The site on this N-acetyltransferase from Pseudonocardia poses a problem of mixed chemistry. Nonpolar methionine, tryptophan and valine side chains lie among arginines and acidic residues, so a binder that covers the site must also accommodate charges that would otherwise be surrounded by water.

The target sequence is: MVRRATVTDARAIARVQVESWRSAYEGLMPAELLAALSVDERERMWRGVLGSSGAAVLVAEESGALVGFVAVRPRPGDPDVGELLALYIAPSQWRRTIGTLLHNAAVEHLARQGCARAELWVLDGNERAAAFYRARGWIPDGRRQREERPDGFVLPEHGMSLDLRRTGGTARRV

The starting minibinder, 65 residues long, is: MSRSSFFDDLSEEQFRYFFDLLEEALRRRFGPGNPAVAALLARARADREVLRRNLFLYFMAPLAQ

Co-folded model of the target and the binder:
Amino acid sequence: MVRRATVTDARAIARVQVESWRSAYEGLMPAELLAALSVDERERMWRGVLGSSGAAVLVAEESGALVGFVAVRPRPGDPDVGELLALYIAPSQWRRTIGTLLHNAAVEHLARQGCARAELWVLDGNERAAAFYRARGWIPDGRRQREERPDGFVLPEHGMSLDLRRTGGTARRV
Amino acid sequence: MSRSSFFDDLSEEQFRYFFDLLEEALRRRFGPGNPAVAALLARARADREVLRRNLFLYFMAPLAQ
Repeated sequence: MVRRATVTDARAIARVQVESWRSAYEGLMPAELLAALSVDERERMWRGVLGSSGAAVLVAEESGALVGFVAVRPRPGDPDVGELLALYIAPSQWRRTIGTLLHNAAVEHLARQGCARAELWVLDGNERAAAFYRARGWIPDGRRQREERPDGFVLPEHGMSLDLRRTGGTARRV
Repeated sequence: MSRSSFFDDLSEEQFRYFFDLLEEALRRRFGPGNPAVAALLARARADREVLRRNLFLYFMAPLAQ
């Protein structure tokens, strides 16, 4: 079941984020960076996000437990573009359809908000994420950025886009 | 330049909340006397784009998808 998150979901969201990160990036990121991830820090960050009206955060539940989430927002100043900001699934649910369910709910939300296109960033080398988005119609769009984290780790990323006017169901046709 | 809008359009109250959160996290991670952290925090206090980018990079990256 997918529903809108409230501030009381902040810790469960933070736990999924940290657990998903540790599982997905073992061997791909410095081990000390993964060990330094803090559920407490992320919970406080998510409380701030969920207390604002900026991003819509949707959560998936299975048997009363939060197992994934997605964050989306129409871009301020260019609301024809929607951003998929985060999508994470609990590692125990990797091989289920939860990721597709959340992805489709996010795309539907952005289309309902009037977005004509969706955009996201993928870490270079994250083939699992790239393959997931390609399978759902996302196309690399030529955008690139390179950011350095405060701990010195460098994050090369590439952009992907989805035309919401051409997708089935919820996309607007022009 | 980051294209994420995750922390755009912060109110003054939200700005203070997230700035304090970033400061606490960086000082805990790198120590209270780290001059690079002090310089970053000074820039983030003066420029909301610097705050927004570093909130995203610290809390959402490496999970920036």

All structures and effects described here are computed from a structural model, so they are plausible predictions that no measurement has confirmed.

The binder begins with a loop that places Phe6 and Phe7 against nonpolar target residues. Its first helix lies along target Arg44 to Val49, its second touches target Pro150, and its third leads into a tail that reaches target Trp21, Tyr25 and Tyr88. Each mutant is compared with the parent sequence, meaning the best design so far.

Y17D, in the first helix, is predicted to weaken binding severely. Binder Tyr17 rests against target Gly48 and hydrogen bonds to the backbone of target Arg44. With aspartate, the model finds no reliable placement for the binder. A short, charged side chain probably cannot cover the flat surface that a glycine leaves exposed.

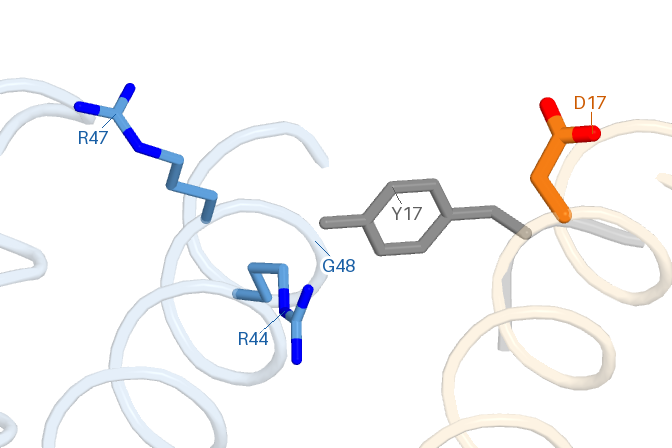
Y17D overlaid on the parent pose, with the old side chain in gray, the new one in orange and target Arg44, Arg47 and Gly48 in blue. These views use one predicted model apiece and draw its polar contacts as dashes; the text follows the consensus of the predictions, so the two can differ.

With S5A, in the opening loop, predicted affinity is essentially unchanged. Alanine keeps the backbone hydrogen bond to target Arg73, gives up serine's bond to target Glu83, and touches target Leu85 in place of Pro76. The hydroxyl appears dispensable, but the replacement is not adopted.

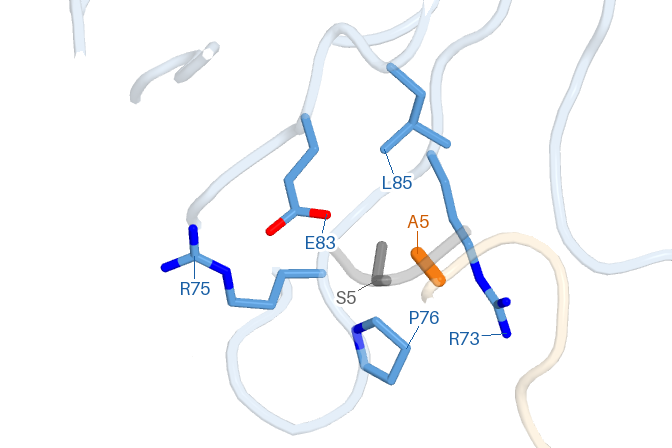
S5A beside target Arg73, Pro76, Glu83 and Leu85.

E24R is expected to hurt. Binder Glu24, in the first helix, forms a salt bridge with target Arg44. Arginine puts a second positive charge there, presumably turning attraction into repulsion.

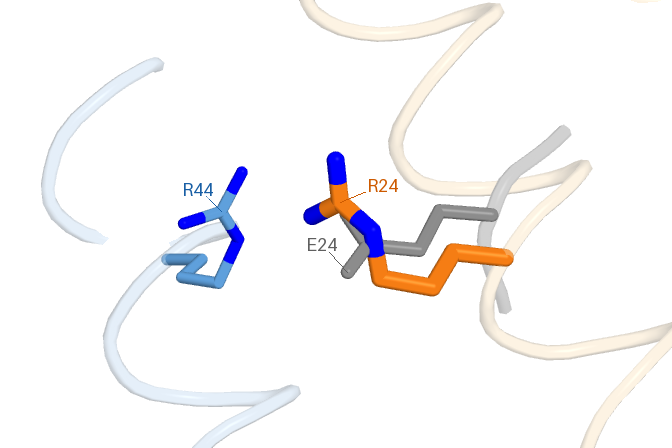
E24R with target Arg44.

Predicted affinity falls sharply with Y17E. The tyrosine that met target Arg44 and Gly48 is gone, and the complex can no longer be modelled with confidence. Glutamate reaches farther than aspartate, yet neither acid seems able to stand in for the ring, despite the target arginines nearby.

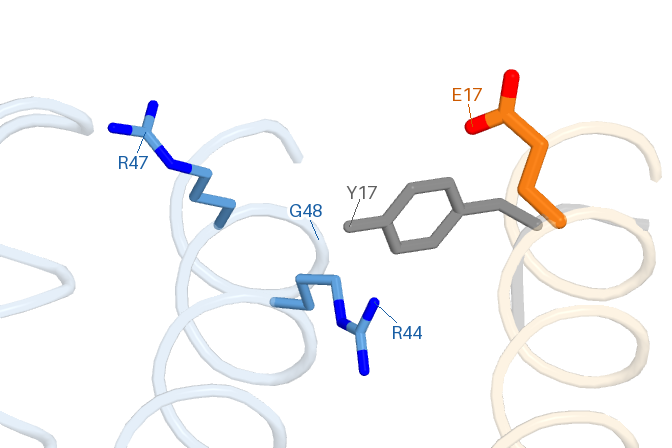
Y17E overlaid on the parent pose, near target Arg44, Arg47 and Gly48.

Y17F is predicted to diminish binding, though less than either acid. Phenylalanine still lies against target Gly48 but cannot hydrogen bond to the backbone of target Arg44. Together, these replacements suggest that tyrosine's ring and hydroxyl both contribute.

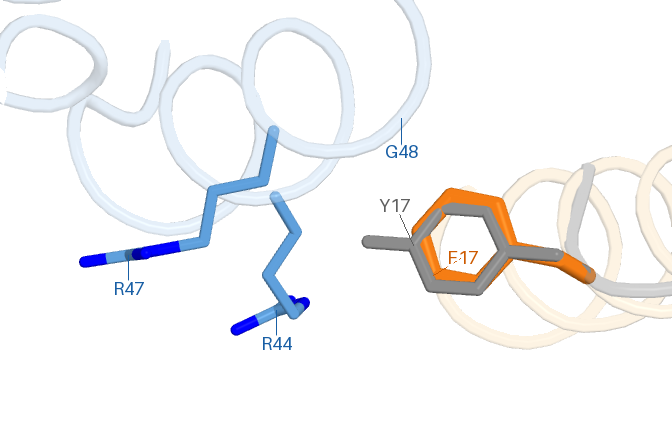
Y17F beside target Arg44, Arg47 and Gly48.

S4K leaves predicted binding about where it was. Binder Ser4 has no consistent partner, whereas lysine lies against target Trp121 and pairs with target Glu157. The cost of ordering and partly desolvating a flexible lysine may offset these new contacts.

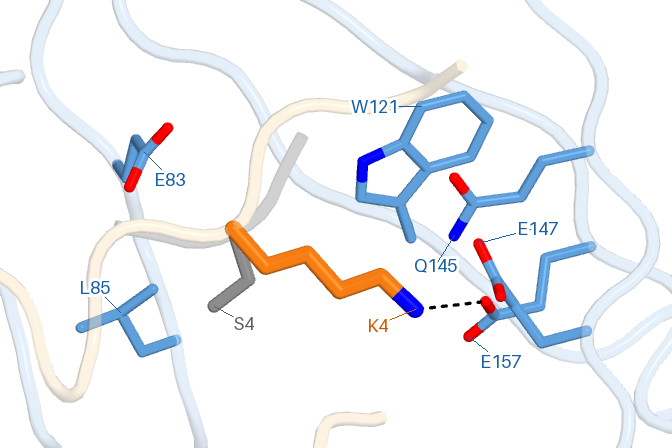
S4K with target residues including Trp121 and Glu157.

M60V, in the third helix, is predicted to boost binding. Methionine touches target Met45 and Trp46; valine keeps the Met45 contact and makes a backbone hydrogen bond to target Tyr88. Elsewhere, binder Asn54 meets target Pro150 and the backbone of binder Leu63 bonds to target Tyr25, while binder Asp9 loses its salt bridge to target Arg73. The smaller side chain may let the neighboring backbone settle more closely. This mutant becomes the parent sequence.

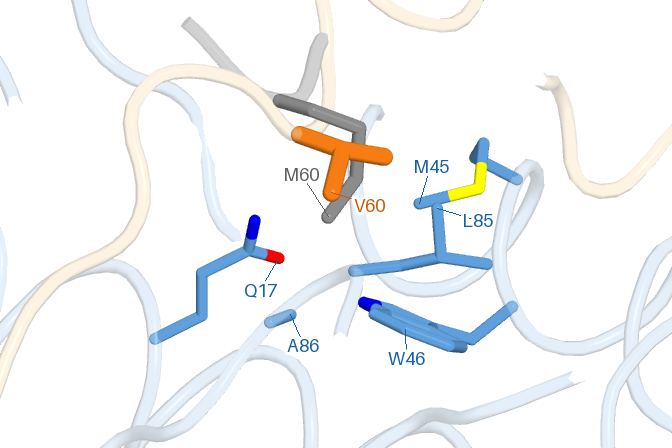
M60V among target Gln17, Met45, Trp46, Leu85 and Ala86.

E24L is expected to hurt badly. Leucine cannot form the salt bridge to target Arg44, and the binder's position becomes uncertain. As with E24R, losing the acid is the likely cause, although the contacts do not explain why leucine fares worse than arginine.

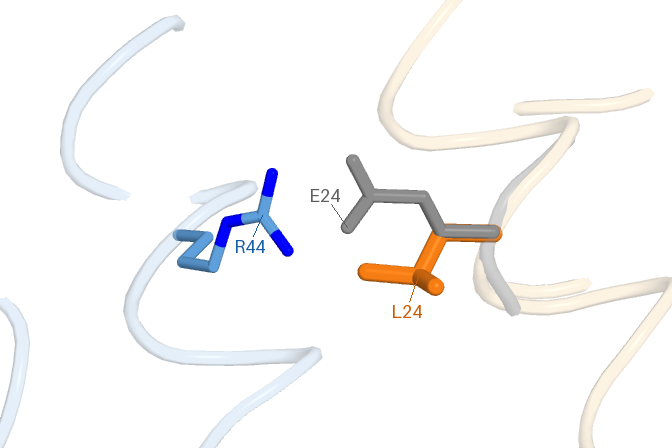
E24L overlaid on the parent pose, next to target Arg44.

For L63E, in the tail, predicted affinity falls steeply. Leucine sits against target Leu84, Ala86 and Leu120, while glutamate lies by target Arg128 and Phe132. The binder shifts, and its Arg3 loses contact with target Trp121 and Glu157. A charge is probably hard to bury in the nonpolar surroundings that leucine occupies.

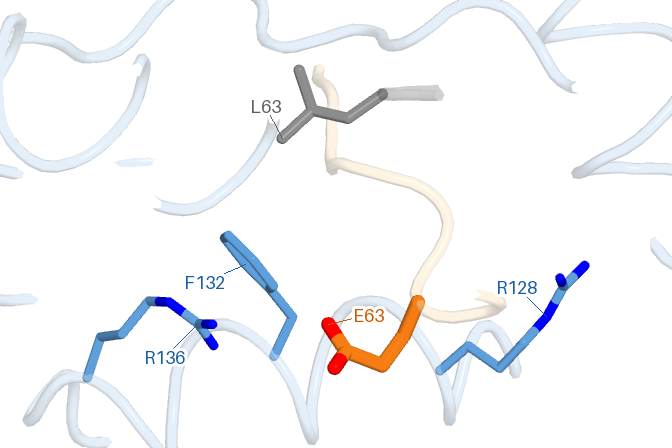
L63E near target Arg128, Phe132 and Arg136, with the parent binder overlaid on the new pose.

F6M is predicted to strengthen binding. Methionine keeps the opening loop's contacts with target Trp46, Val49 and Leu85, but drops those with Ala55, Ala71 and Arg73. Binder Asp9 regains its salt bridge to target Arg73, while binder Tyr58 and Ala61 lose backbone bonds to target Arg149. A flexible nonpolar chain may fit this patch more comfortably than a rigid ring. F6M joins M60V in the parent sequence.

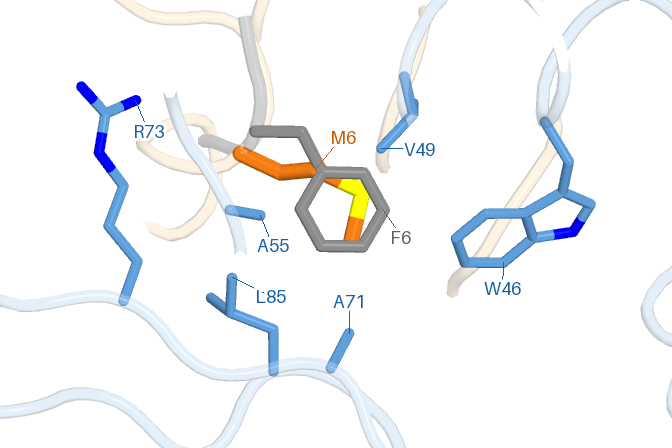
F6M among target Trp46, Val49, Ala55, Ala71, Arg73 and Leu85.

L57R, in the third helix, is predicted to weaken binding. Leucine touches target Glu147 and Arg149, with a backbone hydrogen bond to the latter. Arginine trades Arg149 for target Leu155 and a salt bridge with target Glu157, and binder Asn54 and Tyr58 come away from target Pro150. The new charge pair apparently fails to repay the disrupted packing.

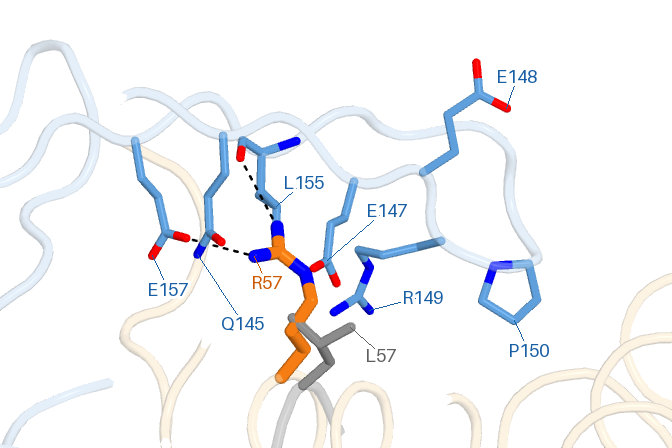
L57R with target Glu147, Arg149, Pro150, Leu155 and Glu157.

With S5A/R28K/L63G, predicted affinity rises. Binder Ala5 stays against target Pro76 but lacks serine's bonds to target Arg73 and Glu83. Binder Lys28, in the first helix, only grazes target Glu41, with which arginine formed a salt bridge. Binder Gly63 exchanges leucine's contacts with target Trp21, Tyr25 and Leu37 for backbone hydrogen bonds to target Leu87 and Tyr88. Glycine may let the tail approach more closely, but the gain cannot be assigned to any one replacement, and S5A alone was neutral in an earlier background. All three enter the parent sequence.

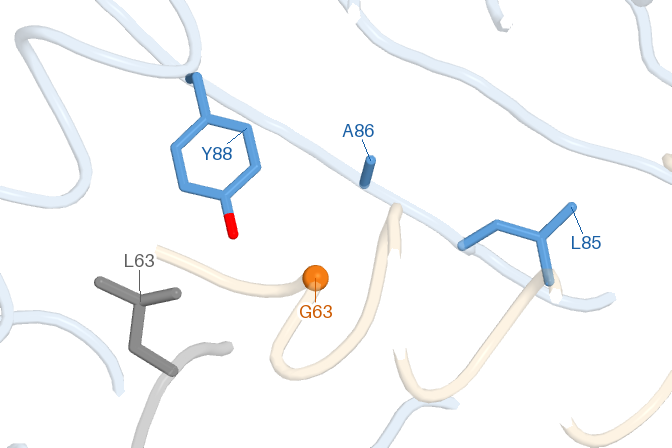
L63G near target Leu85, Ala86 and Tyr88, with the previous binder overlaid on the new pose.

F30L is expected neither to help nor to hurt. Both side chains reach from the first helix to target Asp151, so the ring seems unnecessary, even though neighboring binder Arg29 loses some contact with that aspartate.

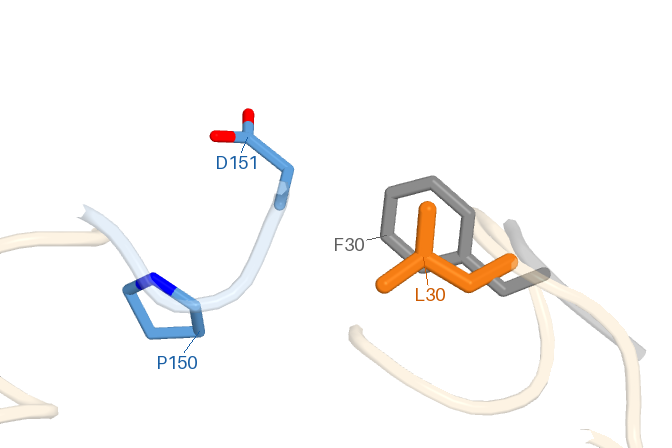
F30L beside target Pro150 and Asp151.

R53Y is predicted to diminish binding. Binder Arg53, in the third helix, forms a salt bridge with target Glu147, which tyrosine merely leans against. Binder Arg3 picks up a salt bridge to the same glutamate, but apparently does not make up the loss.

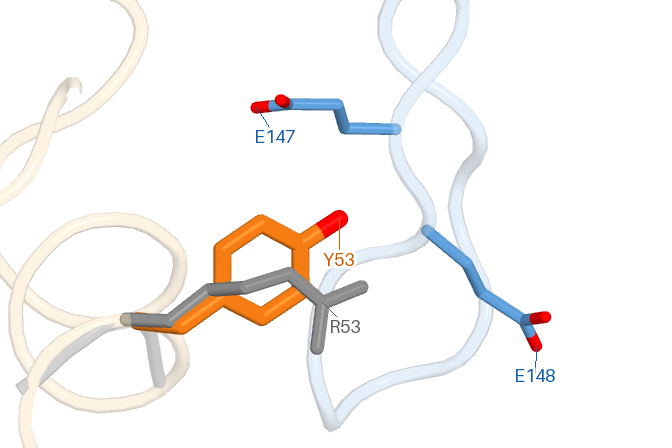
R53Y beside target Glu147 and Glu148.

Predicted affinity holds steady with D9G. In the current parent sequence, this loop aspartate has no persistent contact with the target, and glycine makes none either, so there seems little to lose.

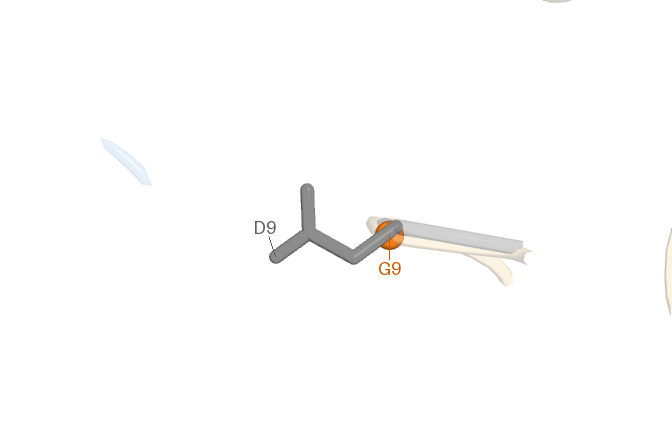
D9G, with no target residue near enough to draw.

A25S makes no appreciable difference to predicted binding. Alanine and serine both just brush target Glu41 from the first helix, and the added hydroxyl forms no bond to it.

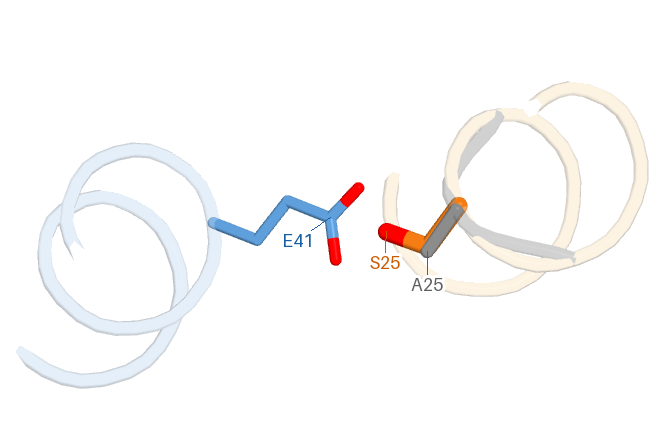
A25S with target Glu41.

N54T, in the third helix, is expected to be neutral. Asparagine rests on target Pro150, which threonine scarcely reaches. Binder Leu57 also loses packing against target Arg149, while binder Arg3 gains a contact with target Gln145. These changes may be minor or may cancel.

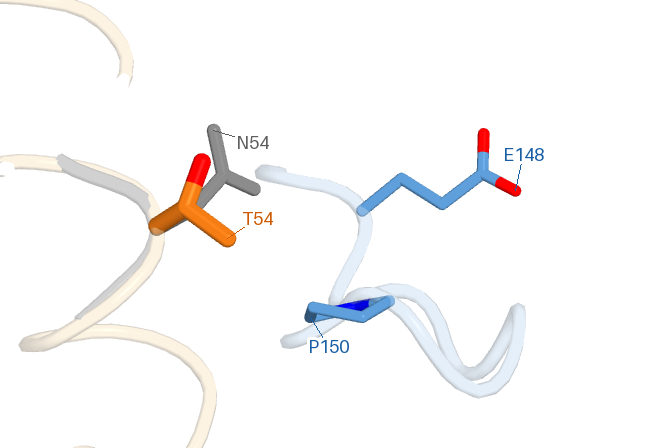
N54T beside target Glu148 and Pro150.

Q14A, in the first helix, is predicted to weaken binding greatly. Glutamine only skims target Gly51 and Ser52, and alanine has no lasting contact. Farther along the helix, binder Arg29 loses its contact with target Ala36 and its salt bridge to target Asp151. An indirect effect is possible, but the local contacts do not explain so large a loss.

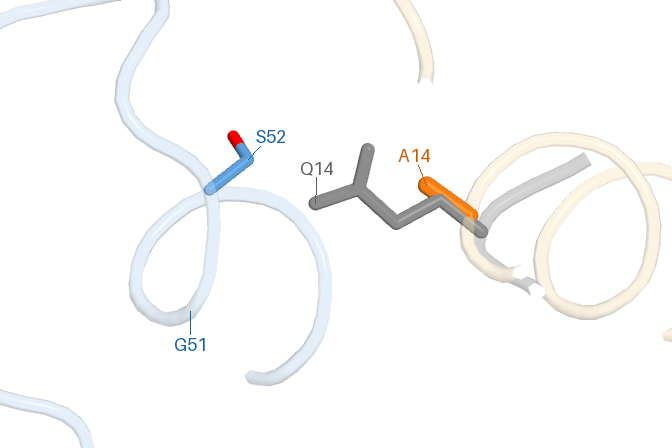
Q14A beside target Gly51 and Ser52.

With F7A, predicted affinity falls drastically. Binder Phe7 covers target Met45 and Val49, and with alanine no convincing bound arrangement emerges. The ring probably anchors the opening loop on a nonpolar surface that a methyl group cannot span.

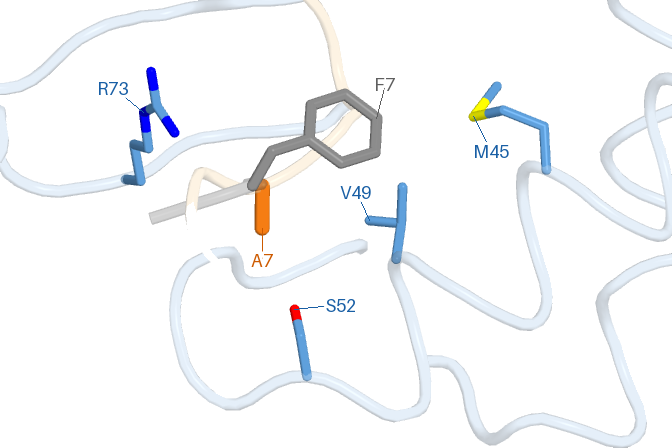
F7A overlaid on the parent pose, near target Met45, Val49, Ser52 and Arg73.

The best design overall carries S5A/F6M/R28K/M60V/L63G. Its interface is modelled with confidence, and it is predicted to bind far better than the starting minibinder.

Its sequence is: MSRSAMFDDLSEEQFRYFFDLLEEALRKRFGPGNPAVAALLARARADREVLRRNLFLYFVAPGAQ

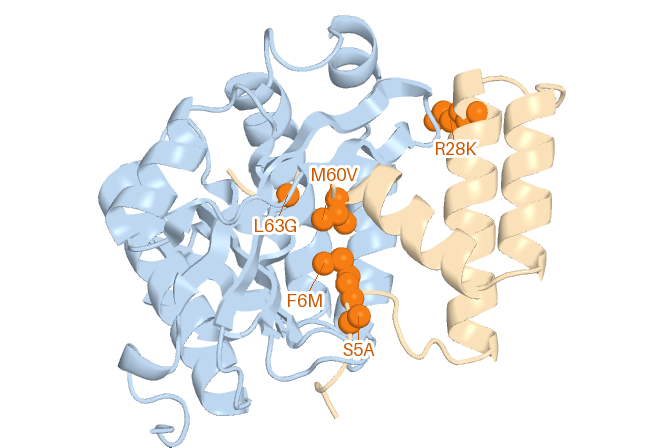
The whole final complex, with the target in pale blue, the binder in pale orange and the side chains that differ from the start as orange spheres.

Against this target, the predictions favor nonpolar cover for the helix bearing Met45, Trp46, Gly48 and Val49. On the binder, that means methionine in preference to phenylalanine at position 6, a large nonpolar side chain such as phenylalanine at 7, and tyrosine at 17, where the hydroxyl also reaches the target backbone. Binder Phe18, Leu21 and Phe59 extend this cover, although their importance is untested.

Around that patch, the predictions favor an acid at binder position 24 facing target Arg44, arginine at 53 facing target Glu147, and leucine at 57 against target Glu147 and Arg149. They also favor keeping binder Gln14, for reasons that remain unclear. Toward the tail, they prefer a compact valine at 60 and, in combination with Ala5 and Lys28, a glycine at 63 whose backbone bonds to target Leu87 and Tyr88.

Binder positions 4, 5, 9, 25, 30 and 54 tolerate the replacements tried. The changes predicted to hurt are placing an acid at 17 or 63, removing the hydroxyl at 17, trimming 7 or 14 to alanine, breaking the charge pairs at 24 and 53, and exchanging the leucine at 57 for arginine, even though it brings a new salt bridge.